# Side-chain replacements in a nanobody against a cold shock domain protein

The target was a cold shock domain-containing protein from an Acidimicrobiales bacterium.

Target sequence: MAGGTGRVEVWHPDEGWGVIVADGAPGPIWAHLSVIEGSSYRPLDVDDLVDVEWEPASQDDFDLRATWVRPTTPRPEERAP

Starting nanobody, numbered sequentially along the chain: QVQLQESGGGLVQAGGSLRLSCTYSGQTTLIKWMGWFRQAPGKERETVATIKFKDDSTQYADAVKGRFTISRDNAKDTVYLEMNSLKPEDTAVYYCASKLYGSRSSNELNWGQGTQVTVSS

Predicted starting complex, target first:
Amino acid sequence: MAGGTGRVEVWHPDEGWGVIVADGAPGPIWAHLSVIEGSSYRPLDVDDLVDVEWEPASQDDFDLRATWVRPTTPRPEERAP
Amino acid sequence: QVQLQESGGGLVQAGGSLRLSCTYSGQTTLIKWMGWFRQAPGKERETVATIKFKDDSTQYADAVKGRFTISRDNAKDTVYLEMNSLKPEDTAVYYCASKLYGSRSSNELNWGQGTQVTVSS
């Protein structure tokens, strides 16, 4: 399972998918909202930073599909201990 | 988004050679393929040559095979069209275009402004 840090370059909130570009990935990664980490969905936005894992796939002319995404961009009011 | 800038057009005698350049910038990691297109007065825009960014595979219109070569230089973020054995019928405005991953429209291309190539006999 390949993984690295990345940035959301495209996000289609009404369709629930987008494109992540990640360090170490040989090309753009197709990502569906269902693979975003957490018990509740957290929508992605363009320029969000993420940790991402991916696999080879044939998805809408992409060669890579995300298997797991964790947003790392801070949300407003994330209280530190 | 990707910005494209063509250069290298001009006036050349039949049988001559010319090299067009297209520099690209912006979300360049999203480029699926780039290509050169041309439009002569009163004619429809037509594909001349394309190059896929994944593997550098190329395709050419029949009218230019053996005479034109598309290539790219990643260090300079530039795609080239080497045009040899030019003919008057190659006279046209040449456009650089790119296809990006992630667009909603399957046929949407990003276009440059065009550069005029004129081949005199």

All structures and binding effects here were predicted, not measured, and may be mistaken.

(1) The S103→E, R104→K mutant, altered in CDR3, was built from the starting nanobody, the first template, and was predicted to be the stronger binder. S103 had made no lasting contact, whereas the glutamate grazed target W17. R104 had rested against target H12 and formed salt bridges with D14 and E15. The lysine kept the positive charge suited to these acids, pairing with D14 and lying against H12 and E15. Neither replacement could be credited alone, and both passed into the template.

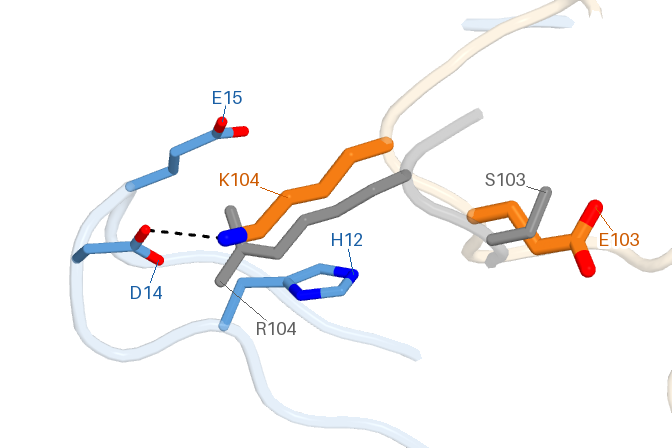
R104→K and S103→E near target H12, D14 and E15, with old side chains gray, new ones orange and target residues blue. In every panel, a dashed line is a polar contact in that particular model; the discussion ignores those that don't recur across predictions.

(2) For L30→I in CDR1, the binding prediction was an improvement over the template. Leucine and isoleucine both lay against target E9, so the contacts did not explain the gain. Branching nearer the backbone may have let isoleucine fit this surface better. I30 was carried forward.

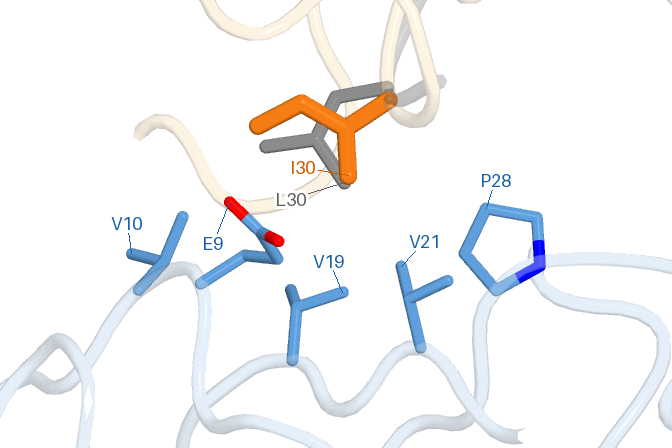
L30→I with target E9, V10, V19, V21 and P28.

(3) Against the template, K54→Y in CDR2 was expected to lose heavily on binding. The lysine had formed a salt bridge with D63 in a target loop. Tyrosine, being uncharged, could not supply that pairing and only brushed target P26, which probably accounted for the loss. The template kept K54.

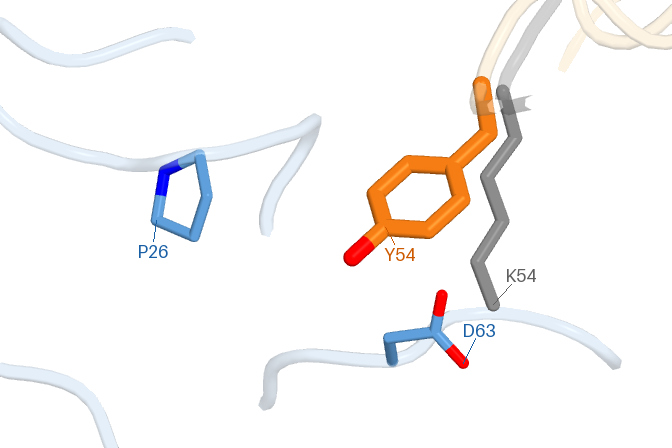
K54→Y with target P26 and D63.

(4) With I30→V and K54→R introduced, the predicted affinity fell sharply. Valine still touched target E9, and arginine preserved the salt bridge to target D63 while also resting against that residue. The contacts therefore offered no clear cause. Either the smaller side chain at 30 or the bulkier charged group at 54 could have been responsible, and neither was adopted.

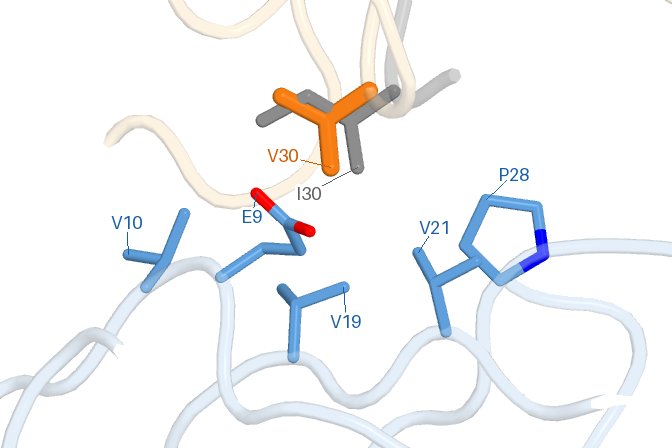
I30→V with target E9, V10, V19, V21 and P28.

(5) The nanobody bearing T29→K and I30→L in CDR1 was predicted to bind about as well as the template. Lysine lay against target V21 as threonine had, and leucine touched target P28 in addition to E9. Since the return to leucine undid an earlier gain, K29 may have offered some compensation, though it formed no salt bridge. The template was unchanged.

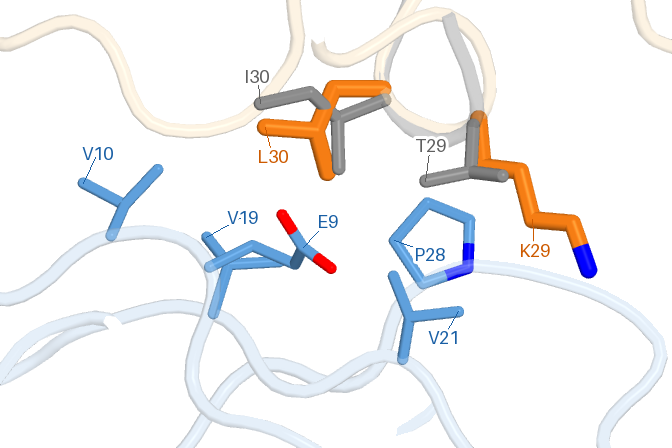
I30→L and T29→K with target E9, V10, V19, V21 and P28.

(6) In the G102→D mutant, the modelled hold on the target was far weaker. This CDR3 glycine had made a hydrogen bond through its backbone to target H12. With aspartate, the complex could not be modelled reliably, so the new contacts were unknown. A backbone approaching the target this closely may have left little room for a side chain. The replacement was dropped.

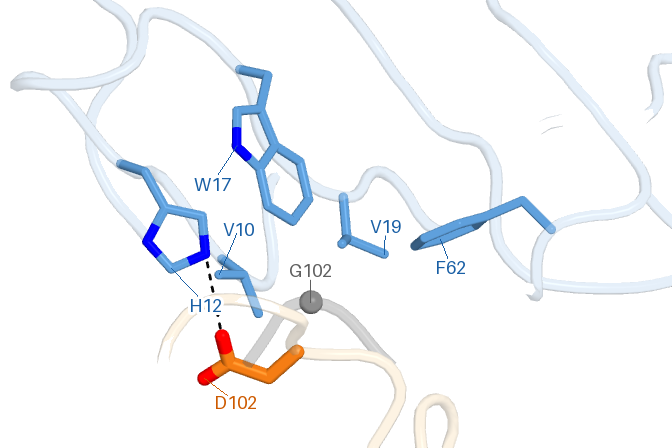
G102→D with target V10, H12, W17, V19 and F62.

(7) The G102→L mutant was predicted to be much the weaker binder beside the template. Again no dependable arrangement emerged in place of the one with glycine's backbone bond to target H12. A hydrophobic side chain had fared as poorly as an acidic one, which suggested a need for glycine's small size or its backbone flexibility. G102 stayed.

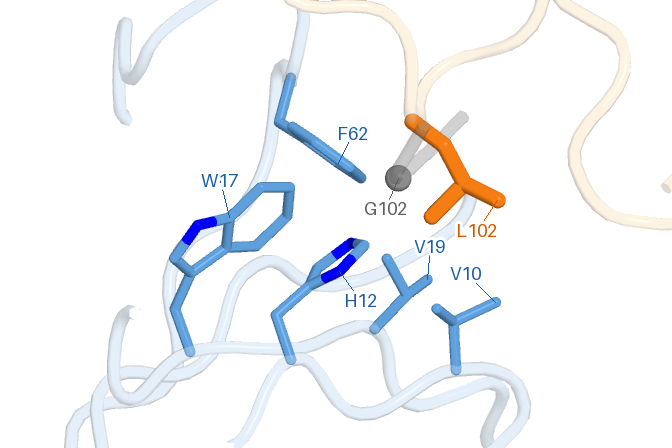
G102→L with target V10, H12, W17, V19 and F62.

(8) For T29→S with I30→L, the prediction was weakened binding. Threonine had sat against target V21, whereas serine, lacking its methyl group, only skimmed V21 and P28. Leucine maintained the contact with target E9. Looser packing at 29 may have contributed, but giving up the favored isoleucine could also have explained the decline. Neither replacement was kept.

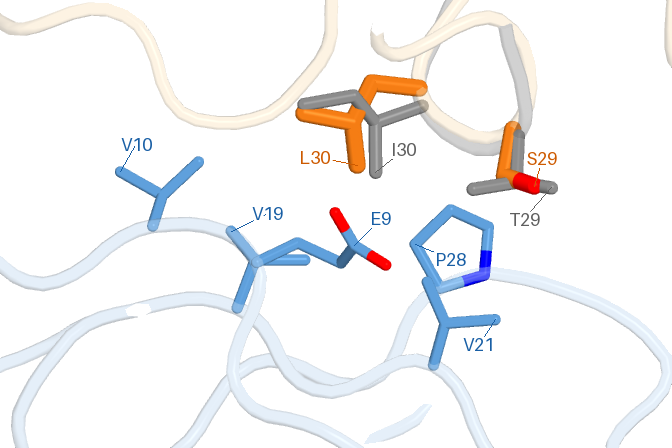
I30→L and T29→S with target E9, V10, V19, V21 and P28.

(9) T29→S together with Y101→A was expected to lose to the template by a wide margin. Serine here preserved the contact with target V21. In CDR3, Y101 had lain against target P28, D61 and F62, while alanine reached only P28 and F62. An aromatic ring offers proline and phenylalanine a broad surface that a methyl group cannot match, making its removal the likelier cause, although this was not isolated. The mutant was set aside.

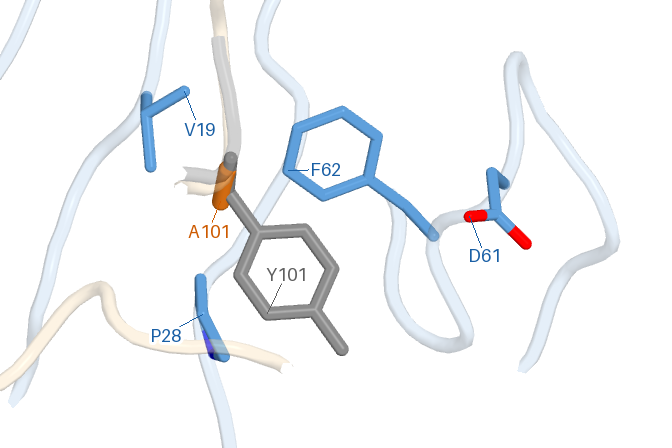
Y101→A with target V19, P28, D61 and F62.

(10) With Y101→I and E103→R, the computed affinity dropped steeply. Isoleucine met the same target residues as tyrosine: P28, D61 and F62. Where E103 had grazed target W17, arginine formed a salt bridge with E9 and touched V10. Elsewhere, binder Q1 gained a backbone hydrogen bond to E9, and binder K104 a salt bridge to E15. However, binder Q27 lost its hydrogen bonds to the side chain and backbone of E9, and binder T29 left target V21. The new pairings apparently did not make up for a disturbed CDR1 or the missing ring, and the template stood.

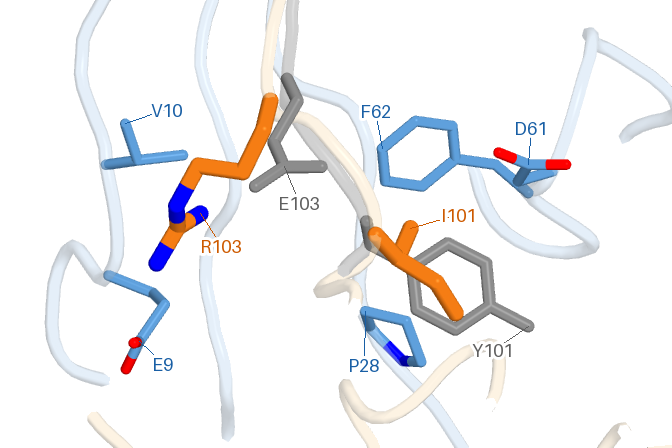
Y101→I and E103→R with target E9, V10, P28, D61 and F62.

(11) The nanobody bearing T29→E and K99→R was predicted to bind better than the template. Glutamate retained the contact with target V21 but brought its negative charge near target E9, normally an unfavorable arrangement. Neither lysine nor arginine at CDR3 position 99 touched the target consistently. Binder I30 gained contact with target P28, while binder K104 exchanged its salt bridge to D14 for one to E15 and ceased packing against H12 and E15. The benefit may have been indirect, as the contacts did not clearly explain it. Both replacements entered the template.

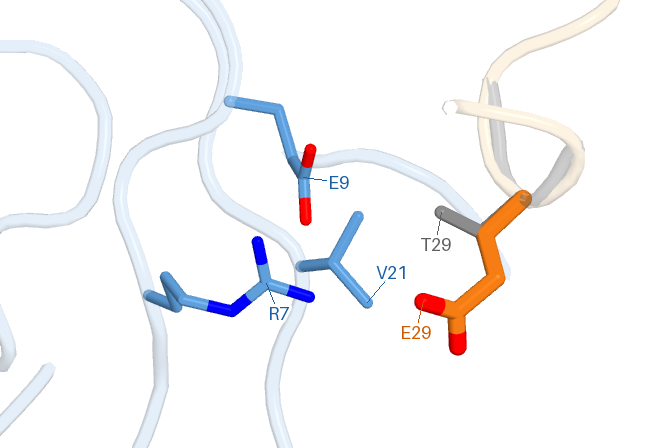
T29→E with target R7, E9 and V21.

(12) In the E29→A, K104→R mutant, the predicted hold on the target was essentially unchanged. Alanine still touched target V21 and removed the like charge beside E9. Arginine paired with target D14 as well as E15, and binder Y101 regained contact with target D61. These seemingly helpful changes brought no net advantage, suggesting that neither position was very demanding, unless their effects cancelled. The template retained E29 and K104.

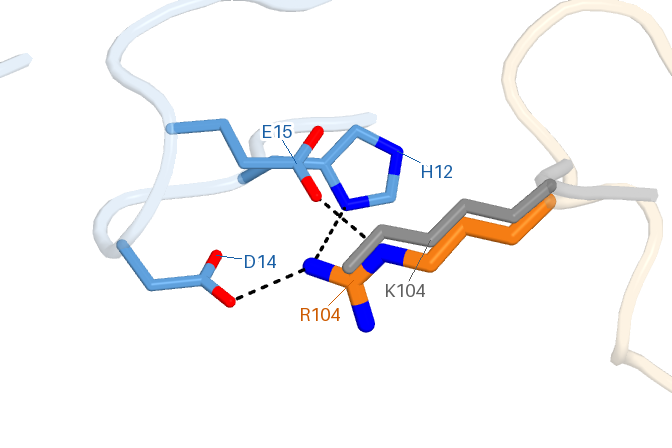
K104→R with target H12, D14 and E15.

(13) The Y101→E mutant was predicted to be a far weaker binder than the template, and its position on the target was uncertain. Tyrosine had covered the nonpolar target residues P28 and F62. Glutamate removed that ring and introduced a charge that would be costly to bury there. As a lone replacement, it showed directly that position 101 mattered to the prediction. Y101 was retained.

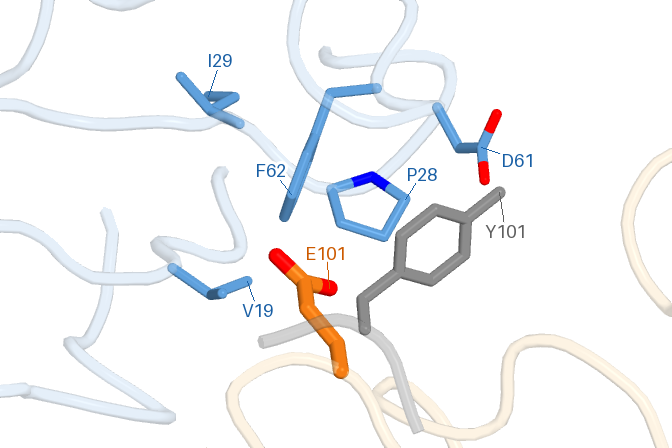
Y101→E, laid onto the template's pose, with target V19, P28, I29, D61 and F62.

(14) For E29→P with Y101→A, the prediction was greatly weakened binding. No trustworthy complex was obtained, so the fate of the contacts from E29 to target V21 and from Y101 to target P28 and F62 was unknown. Proline could have constrained CDR1, but the result also matched the earlier mutants lacking the tyrosine. Neither replacement was taken up.

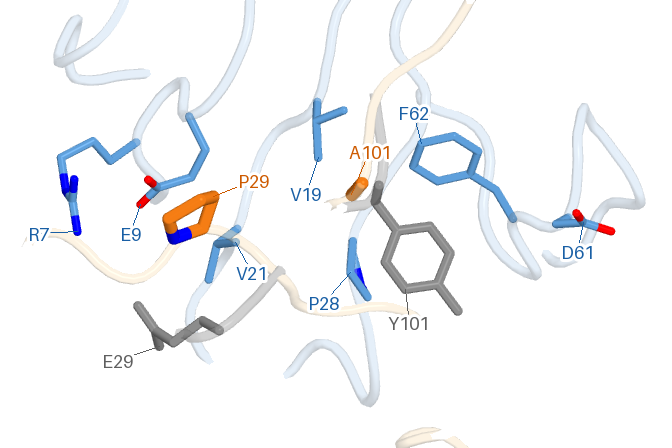
Y101→A and E29→P, laid onto the template's pose, with target R7, E9, V19, V21, P28, D61 and F62.

(15) Against the template, G102→K was expected to lose badly on binding. Glycine's backbone bond to target H12 gave way to a complex that could not be placed with confidence. Acidic, hydrophobic and basic side chains had now behaved alike, pointing to space or backbone shape as the constraint rather than charge. The glycine remained.

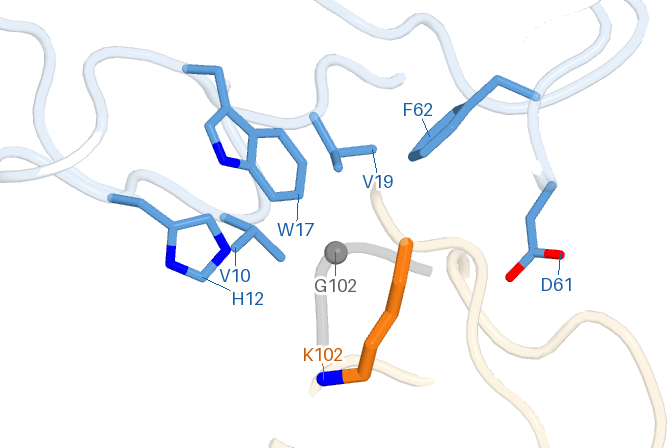
G102→K with target V10, H12, W17, V19, D61 and F62.

(16) With K32→S and Y101→E introduced, the predicted affinity fell markedly, and the binding geometry was unresolved. K32 in CDR1 had formed a salt bridge with target D61, which serine could not reproduce, and Y101 had rested against target P28 and F62. Because Y101→E alone had caused a large loss, the lysine's contribution could not be judged. The mutant was discarded.

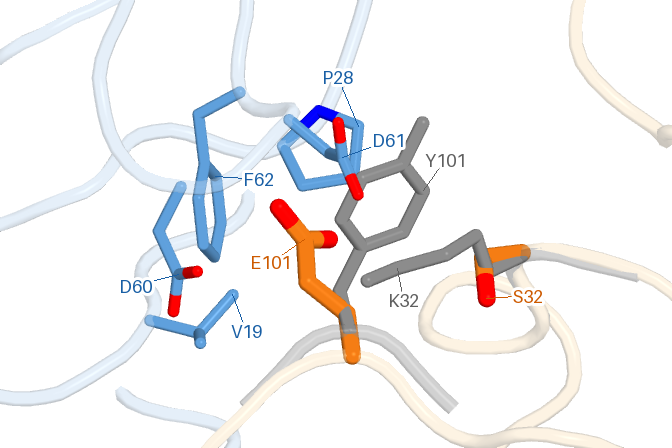
Y101→E and K32→S, laid onto the template's pose, with target V19, P28, D60, D61 and F62.

The best design was mutant 11, which carried T29→E, L30→I, K99→R, S103→E and R104→K. It was predicted to bind far better than the starting nanobody, with a confidently modelled interface.

Final sequence: QVQLQESGGGLVQAGGSLRLSCTYSGQTEIIKWMGWFRQAPGKERETVATIKFKDDSTQYADAVKGRFTISRDNAKDTVYLEMNSLKPEDTAVYYCASRLYGEKSSNELNWGQGTQVTVSS

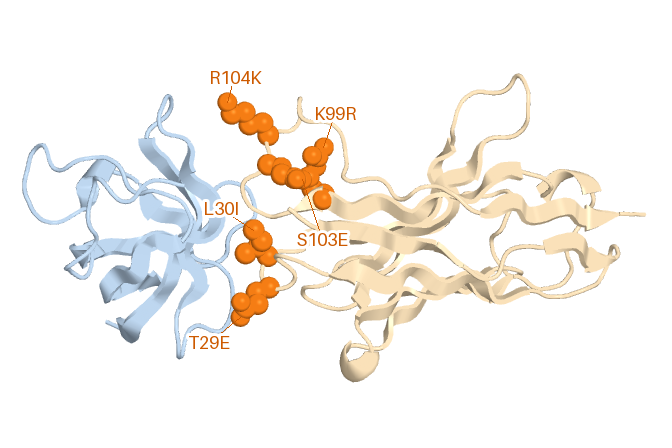
The whole final complex, with the target pale blue, the binder pale orange and side chains differing from the start as orange spheres.

The predictions favored a binder that combined close packing with positive charges facing the target's acidic loops. In CDR3, they called for tyrosine at 101 against target P28 and F62, and glycine at 102 with its backbone bonded to target H12. Binder K54 paired with target D63, K32 with D61, and K104 with E15. Arginine appeared acceptable at 104, whereas at 54 it occurred only in a much poorer double mutant.

Along the target's strands, isoleucine was preferred to leucine at binder position 30, against E9 and the nearby loop residue P28, while binder Q27 supplied hydrogen bonds to E9. The roles of Q27 and K32 rested on modelled contacts alone. Position 29, beside target V21, seemed to accept varied side chains, and E103 and R99 were favored only in combination with other replacements. The predictions argued against adding a side chain at 102, exchanging the ring at 101 for a small, aliphatic or acidic group, or giving up the positive charge at 54. An extra salt bridge did not in itself signal better predicted binding.